# Designing a nanobody against archaeal Gar1

The target is the H/ACA RNA-protein complex protein Gar1 from a Methanomicrobia archaeon.

Target sequence: MATKGKRLGTVLHVLNDQVIVRSGKLNIKRVLNATVVTAEKQQIGTVYDVFGPVGHPYVSIKVFASVKREELPQMTVFLR

Starting nanobody, numbered sequentially along the chain: EVQLVESGGGLVQAGGSLRLSCVASGITLSGNRLAWYRQPPGNERDWVATIIDVLPLYADSVKGRFTVSRDNAKNTLYLQMNSLEPEDTATYYCWDSKNRIWGQGTLVTVSS

The two are predicted to dock like this:
């Protein structure tokens, strides 16, 4: 039985090899460098940075070169 | 060794402007992010602005008044602060989230 990790949020922006997600509260130390996946468990990248308001931070994800970035806008992503 | 050095703070009257600079060394700015935070007297450090590649993001309290920008050739992050209010009084810090390093800060005092 595969369990999804914590829901991170929805992709707001795609910038070259990074995507930006607006998230809820996070433990920054646990989240940095964590692998990010789709609902189908496809790995899309790793958490690169967390910034912004504490309760609703922005999360920057460095996306793997193999990922089709045009499909990411509005997609919900998860921590693995 | 990573270093961040802020400058440009000072005393300014409400309605005035200041431009802050953060010079980074020991990192390549184009692959990293620097952000501006501020700590008002007696309060916690608050996020102000971040620039990711070409995308600037701002705290609601400063939108329309502050502009973050960077010069990758000079490895420098800027914060243009316009229409300053007394509530903007704080020590302003540059932050590198990858290396978890703060600068020493530059004090901005806005008098009414």
């Amino acid at each position: 039985m595969a369990t999804k990790g914590k829901r991170l949020g929805t992709v707001l922006h795609v910038l070259n090899d990074q995507v930006i997600v607006r998230s809820g509260k996070l433990n920054i130390k646990r989240v940095l460098n964590a692998t990010v996946v789709t609902a189908e468990k496809q790995q899309i990248g790793t958490v690169y940075d967390v910034f912004g308001p504490v309760g609703h931070p922005y999360v920057s994800i460095k996306v793997f070169a193999s990922v089709k970035r045009e499909e990411l806008p509005q997609m919900t992503v998860f921590l693995r | 060794e990573v270093q961040l050095v802020e400058s440009g703070g000072g005393l300014v009257q409400a309605g005035g402007s200041l431009r802050l600079s953060c010079v980074a060394s020991g990192i390549t700015l184009s692959g990293n992010r620097l952000a501006w935070y501020r700590q008002p007297p007696g309060n916690e450090r608050d996020w102000v602005a971040t620039i990711i590649d070409v995308l600037p993001l701002y705290a609601d309290s400063v939108k329309g008044r502050f502009t973050v920008s960077r010069d990758n050739a000079k490895n420098t992050l800027y914060l243009q602060m316009n229409s300053l209010e007394p509530e903007d009084t704080a020590t302003y810090y540059c932050w590198d989230s990858k290396n978890r390093i703060w600068g020493q800060g530059t004090l901005v005092t806005v008098s009414s």

All structures and outcomes here come from computed predictions, and no affinity has been measured.

1. The first mutant changes the binder's Leu57 to Lys in CDR2, where the leucine rests against the target's Phe51 and Tyr58. Predicted affinity is lower, and the model finds no reliable binding arrangement. A charged side chain probably suits this aromatic patch poorly.

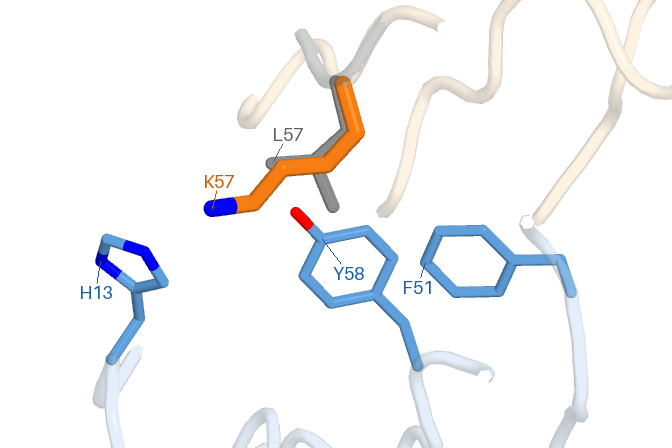
Leu57 to Lys is overlaid on the earlier pose near target His13, Phe51 and Tyr58, with the old side chain gray, the new one orange and target residues blue. The close-ups each come from a single predicted structure, whose polar contacts are dashed; the description keeps to bonds found in a majority of the models.

2. This mutant combines Arg33 to Ile in CDR1 with Leu55 to Gly and Leu57 to Phe in CDR2. Arg33 hydrogen-bonds to target Tyr48 and forms a salt bridge with Asp49, Leu55 touches target His13 and Leu15, and Leu57 meets the aromatic patch. The result is lower predicted affinity, with an uncertain pose. Lost packing may contribute, but no single mutation can be blamed.

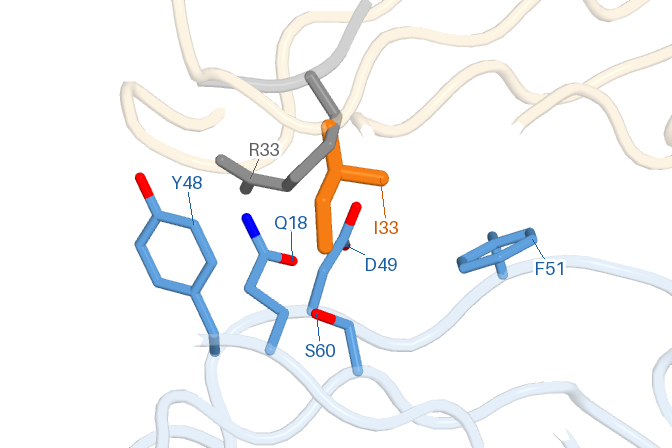
Arg33 to Ile is overlaid on the earlier pose near target Tyr48 and Asp49.

3. Arg33 to Asn comes with two CDR2 mutations, Thr50 to Val and Ile52 to Lys. Besides Arg33's contacts, these affect Thr50's packing on target Phe51 and Ile52's on Leu15, Ile20 and Phe51. Again predicted affinity is lower and the pose unresolved. Placing lysine among hydrophobic residues is one plausible cost.

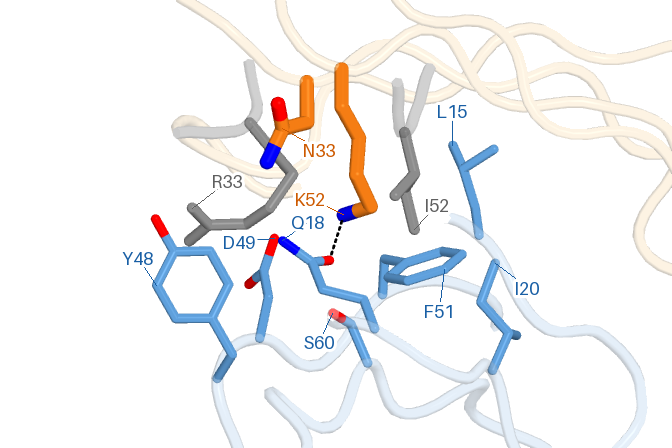
Ile52 to Lys and Arg33 to Asn are shown with target Leu15, Ile20, Tyr48, Asp49 and Phe51.

4. Leu57 to Ile rearranges the side chain lying on target Phe51 and Tyr58. Predicted affinity is about the same, so the starting design remains the running best. Isoleucine covers the same rings, as its similar size and hydrophobicity would suggest.

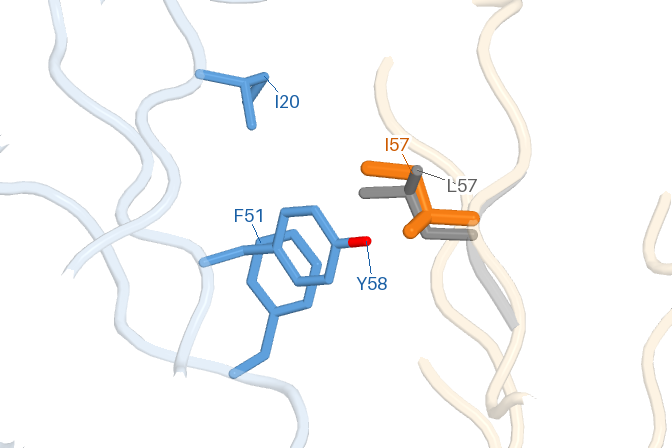
Leu57 to Ile is shown beside target Ile20, Phe51 and Tyr58.

5. Thr50 to Gly removes a small side chain that touches target Phe51. The mutant has lower predicted affinity and no dependable pose. Glycine may leave a gap against the ring or loosen the binder's backbone.

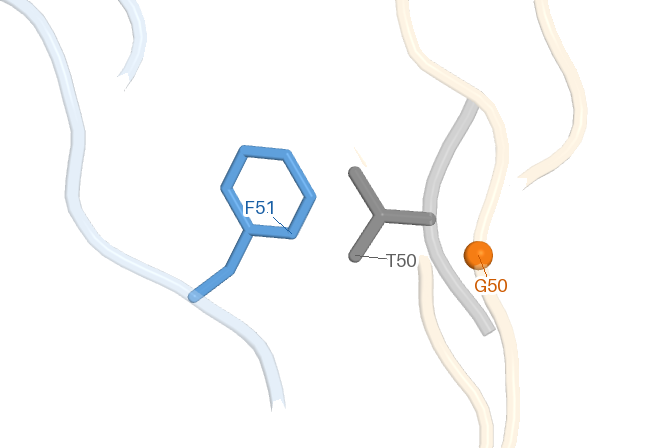
Thr50 to Gly is shown beside target Phe51.

6. In CDR3, Ser97 to Tyr replaces a residue that hydrogen-bonds to target Asp49. Predicted affinity is lower, and the binder cannot be placed with confidence. A rigid ring probably cannot position its hydroxyl where serine does.

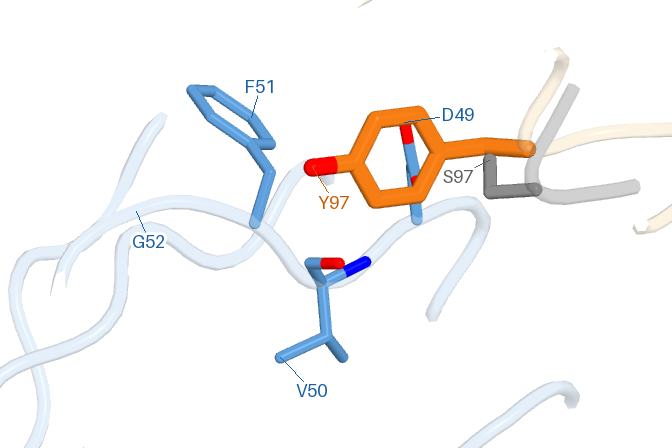
Ser97 to Tyr is overlaid on the earlier pose near target Asp49, Val50, Phe51 and Gly52.

7. This mutant carries Val54 to Thr, Leu57 to Ile and Ser97 to Lys. Val54, in CDR2, has no stable contact, Leu57 touches target Phe51 and Tyr58, and Ser97 bonds to Asp49. Predicted affinity is higher, and all three mutations enter the running best. Lys97 lies along target Tyr48 and Asp49 and forms a salt bridge with the latter, while Thr54 stays unengaged and Ile57 keeps the aromatic contacts. Since Ile57 alone changes little, the charge pair is a plausible explanation, though Lys97 is not tested alone.

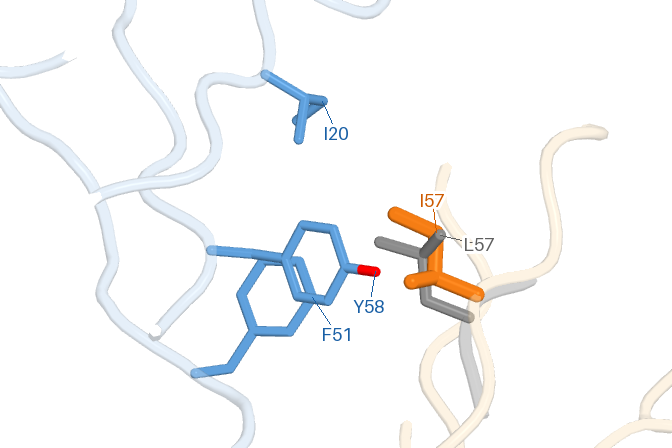
Leu57 to Ile is shown against target Ile20, Phe51 and Tyr58.

8. Thr50 to Trp puts the largest side chain where threonine meets target Phe51. Predicted affinity is far lower, and no convincing pose emerges. There is probably too little room for an indole ring.

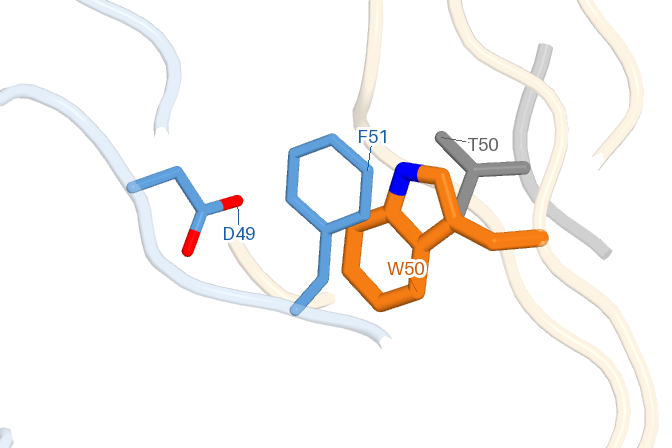
Thr50 to Trp is shown near target Asp49 and Phe51.

9. Ile52 to Val and Leu55 to Phe accompany Lys98 to Gln in CDR3. Ile52 contacts target Leu15, Ile20 and Phe51, Leu55 contacts His13 and Leu15, and Lys98 only grazes Tyr48. Together they give lower predicted affinity. Phe55 extends to target Leu12 and Ile20, the binder's Asp53 gains packing on Leu15, and Gln98 remains marginal, but Val52 no longer reaches Phe51. That loss may outweigh the additions, although the effects are not separated.

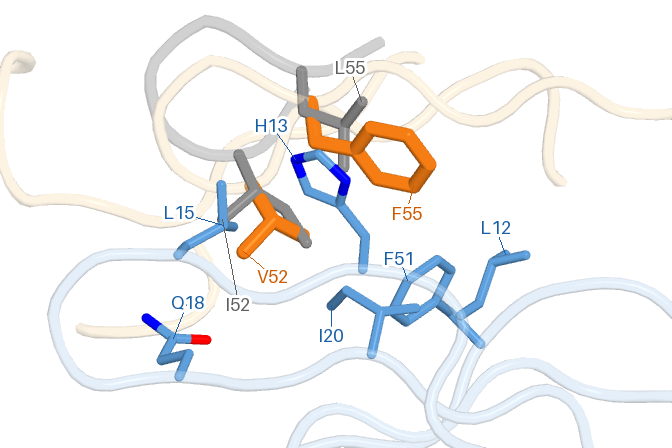
Ile52 to Val and Leu55 to Phe are shown with target Leu12, His13, Leu15, Ile20 and Phe51.

10. Asn32 to Asp adds a negative charge at a CDR1 position with no lasting target contact. Predicted affinity is far higher, making this mutant the running best. Asp32 forms a salt bridge with target Lys62, makes a backbone hydrogen bond with Gln18, and both packs against and hydrogen-bonds to Tyr48. Asparagine and aspartate are nearly the same shape, so the charge likely anchors the loop.

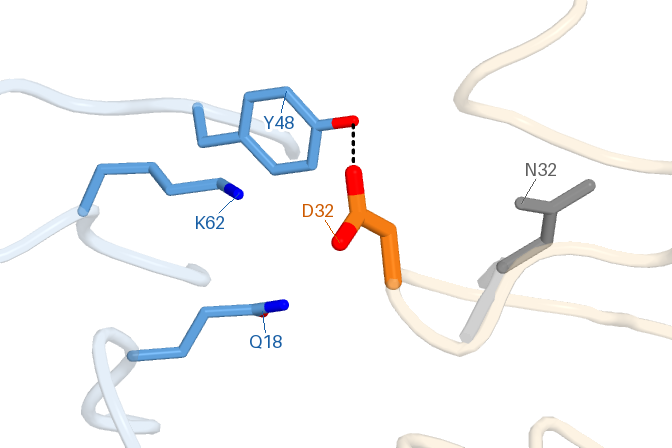
Asn32 to Asp is shown with target Gln18, Tyr48 and Lys62.

11. Asp32 to Phe substitutes an aromatic ring for the residue engaging target Gln18, Tyr48 and Lys62. The outcome is much lower predicted affinity. Phe32 holds none of these contacts, which supports the inference that this site rewards a small, acidic side chain.

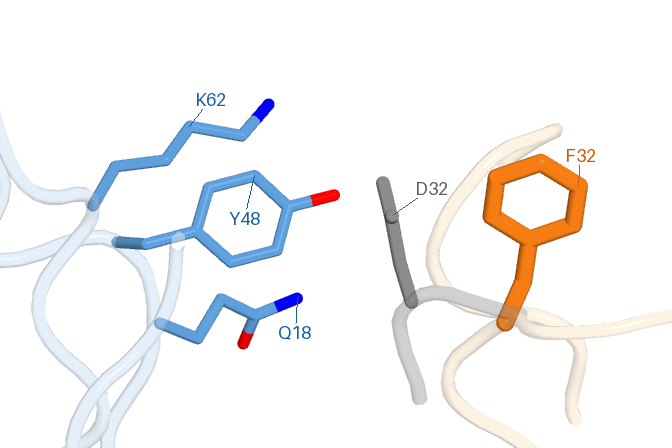
Asp32 to Phe is shown near target Gln18, Tyr48 and Lys62.

12. Arg33 to Gly removes a side chain that now touches target Asp49 and Phe51 and has a salt bridge with Asp49. Predicted affinity is higher, and the mutant becomes the running best. Gly33 makes no steady contact, and the binder's Asp32 now sits near the like-charged target Asp17, so the contacts do not explain the gain. Perhaps Lys97 makes arginine redundant at Asp49, and glycine lets the loop settle more easily.

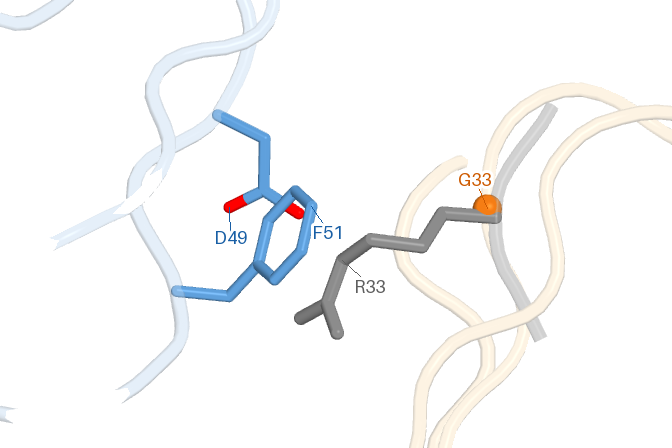
Arg33 to Gly is shown beside target Asp49 and Phe51.

13. Pro56 to Thr alters a CDR2 residue that has no consistent contact with the target. Predicted affinity is essentially unchanged, and the running best keeps proline. Thr56 is also unengaged, which may explain the tolerance, although Ile52 loses its contact with target Ile20.

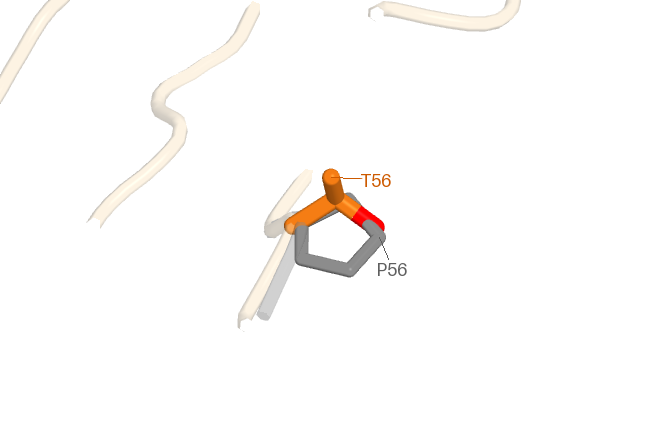
Pro56 to Thr is shown with no target residue close enough to draw.

14. This mutant joins Thr50 to Trp, Ile57 to Val and Lys98 to Tyr. Thr50 touches target Phe51, Ile57 touches Phe51 and Tyr58, and Lys98 brushes Tyr48. Predicted affinity is far lower, with no trustworthy pose. Trp50 alone has a similar effect in mutant 8 and may suffice here, so little can be learned about the other two mutations.

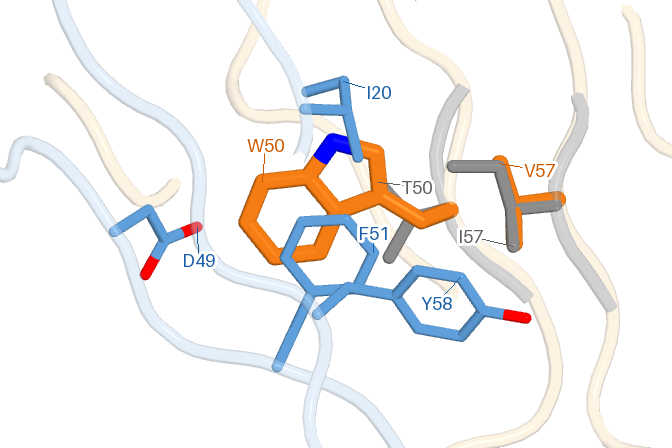
Ile57 to Val and Thr50 to Trp are overlaid on the earlier pose near target Ile20, Asp49, Phe51 and Tyr58.

15. Ile52 to Tyr enlarges the residue nestled against target Leu15, Ile20 and Phe51. This leaves predicted affinity much lower. Tyr52 keeps Ile20 and Phe51, reaches Gln18, Tyr48 and Ser60, and hydrogen-bonds to Asp49, but it leaves Leu15. Asp32 also trades its backbone hydrogen bond with target Gln18 for a different one. The ring probably disturbs the existing fit more than its new contacts repay.

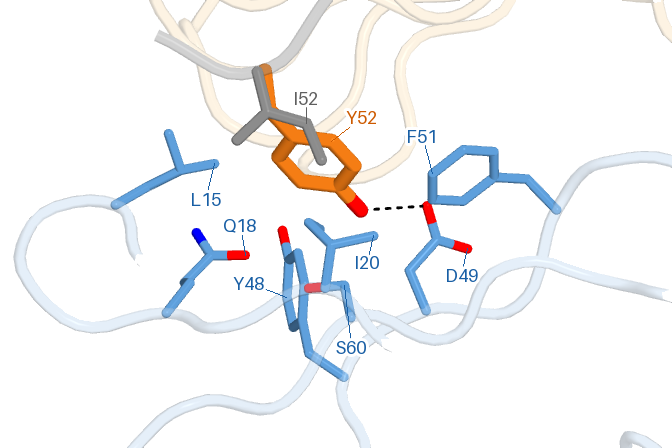
Ile52 to Tyr is shown among target Leu15, Gln18, Ile20, Tyr48, Asp49, Phe51 and Ser60.

16. Thr50 to Ile makes the residue against target Phe51 somewhat larger and wholly nonpolar. Predicted affinity is far lower. Ile50 still touches Phe51, but the binder's framework residue Trp47 loses contact with target Pro53. Taken with the glycine and tryptophan results, this suggests a closely fitted space, where threonine's hydroxyl may also matter.

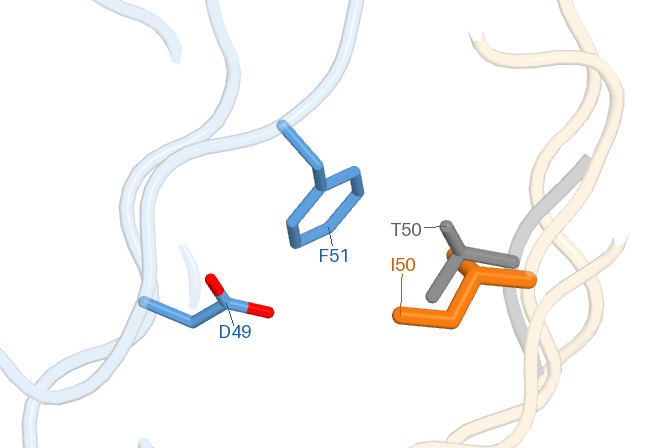
Thr50 to Ile is shown beside target Asp49 and Phe51.

17. Ile52 to Ala trims the side chain spanning target Leu15, Ile20 and Phe51. Much lower predicted affinity follows. Ala52 reaches only Leu15 and the pose shifts, costing Asp32 its backbone hydrogen bond with target Gln18 and Lys97 a hydrogen bond to the backbone of target Tyr48. Isoleucine thus seems to hold the binder where its polar contacts can form.

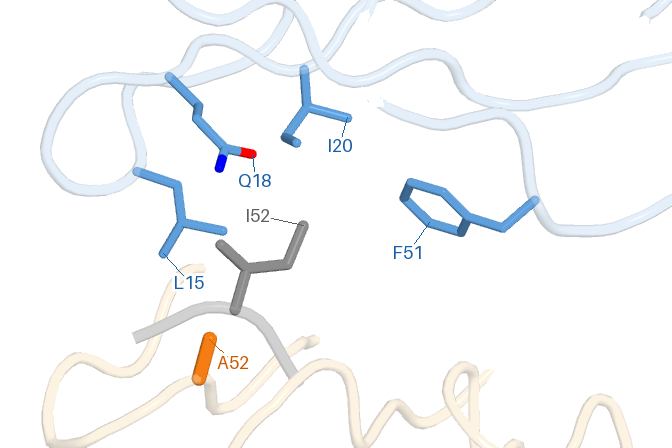
Ile52 to Ala is shown with target Leu15, Gln18, Ile20 and Phe51.

18. Leu55 to Trp, Ile57 to Met and Lys97 to Asn are made together. The original residues contact, respectively, target His13 and Leu15, Phe51 and Tyr58, and Tyr48 and Asp49. Predicted affinity is far lower, and the pose is indeterminate. Asparagine cannot form lysine's salt bridge and tryptophan may crowd its site, but their shares of the loss are unknown.

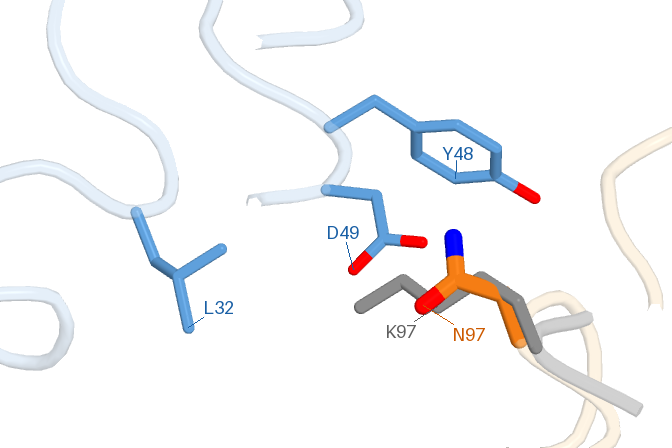
Lys97 to Asn is shown near target Leu32, Tyr48 and Asp49.

The best design overall is mutant 12, which carries Asn32 to Asp, Arg33 to Gly, Val54 to Thr, Leu57 to Ile and Ser97 to Lys. Its interface is modelled with confidence, and its predicted affinity is far higher than that of the starting design.

Final sequence: EVQLVESGGGLVQAGGSLRLSCVASGITLSGDGLAWYRQPPGNERDWVATIIDTLPIYADSVKGRFTVSRDNAKNTLYLQMNSLEPEDTATYYCWDKKNRIWGQGTLVTVSS

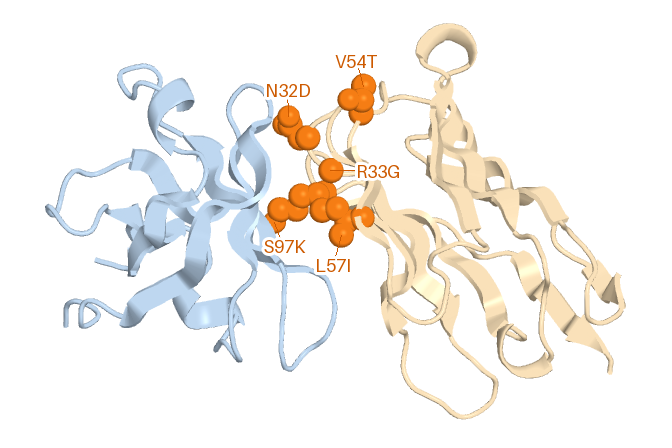
The final complex shows the target in pale blue and the binder in pale orange, with side chains that differ from the start as orange spheres.

The predictions favor a binder that fits Gar1's hydrophobic strand surface closely and supplies complementary charges beside it. Binder position 52 is best served by isoleucine across target Leu15, Ile20 and Phe51, position 50 by threonine against Phe51, and position 57 by leucine or isoleucine on Phe51 and Tyr58. Trp47 covers target Phe51, Gly52, Pro53 and Tyr58, Leu55 covers His13 and Leu15, and Asp53 hydrogen-bonds to Asn16, though none of these binder residues is varied alone.

Among the polar contacts, the clearest predicted gain comes from aspartate at binder position 32, facing target Lys62. Lysine at 97, facing Asp49, also appears favorable, and with both present, glycine is preferred to arginine at 33. The predictions argue against resizing the side chains at 50 and 52, placing lysine at 57, or putting an aromatic ring at 32 or 97.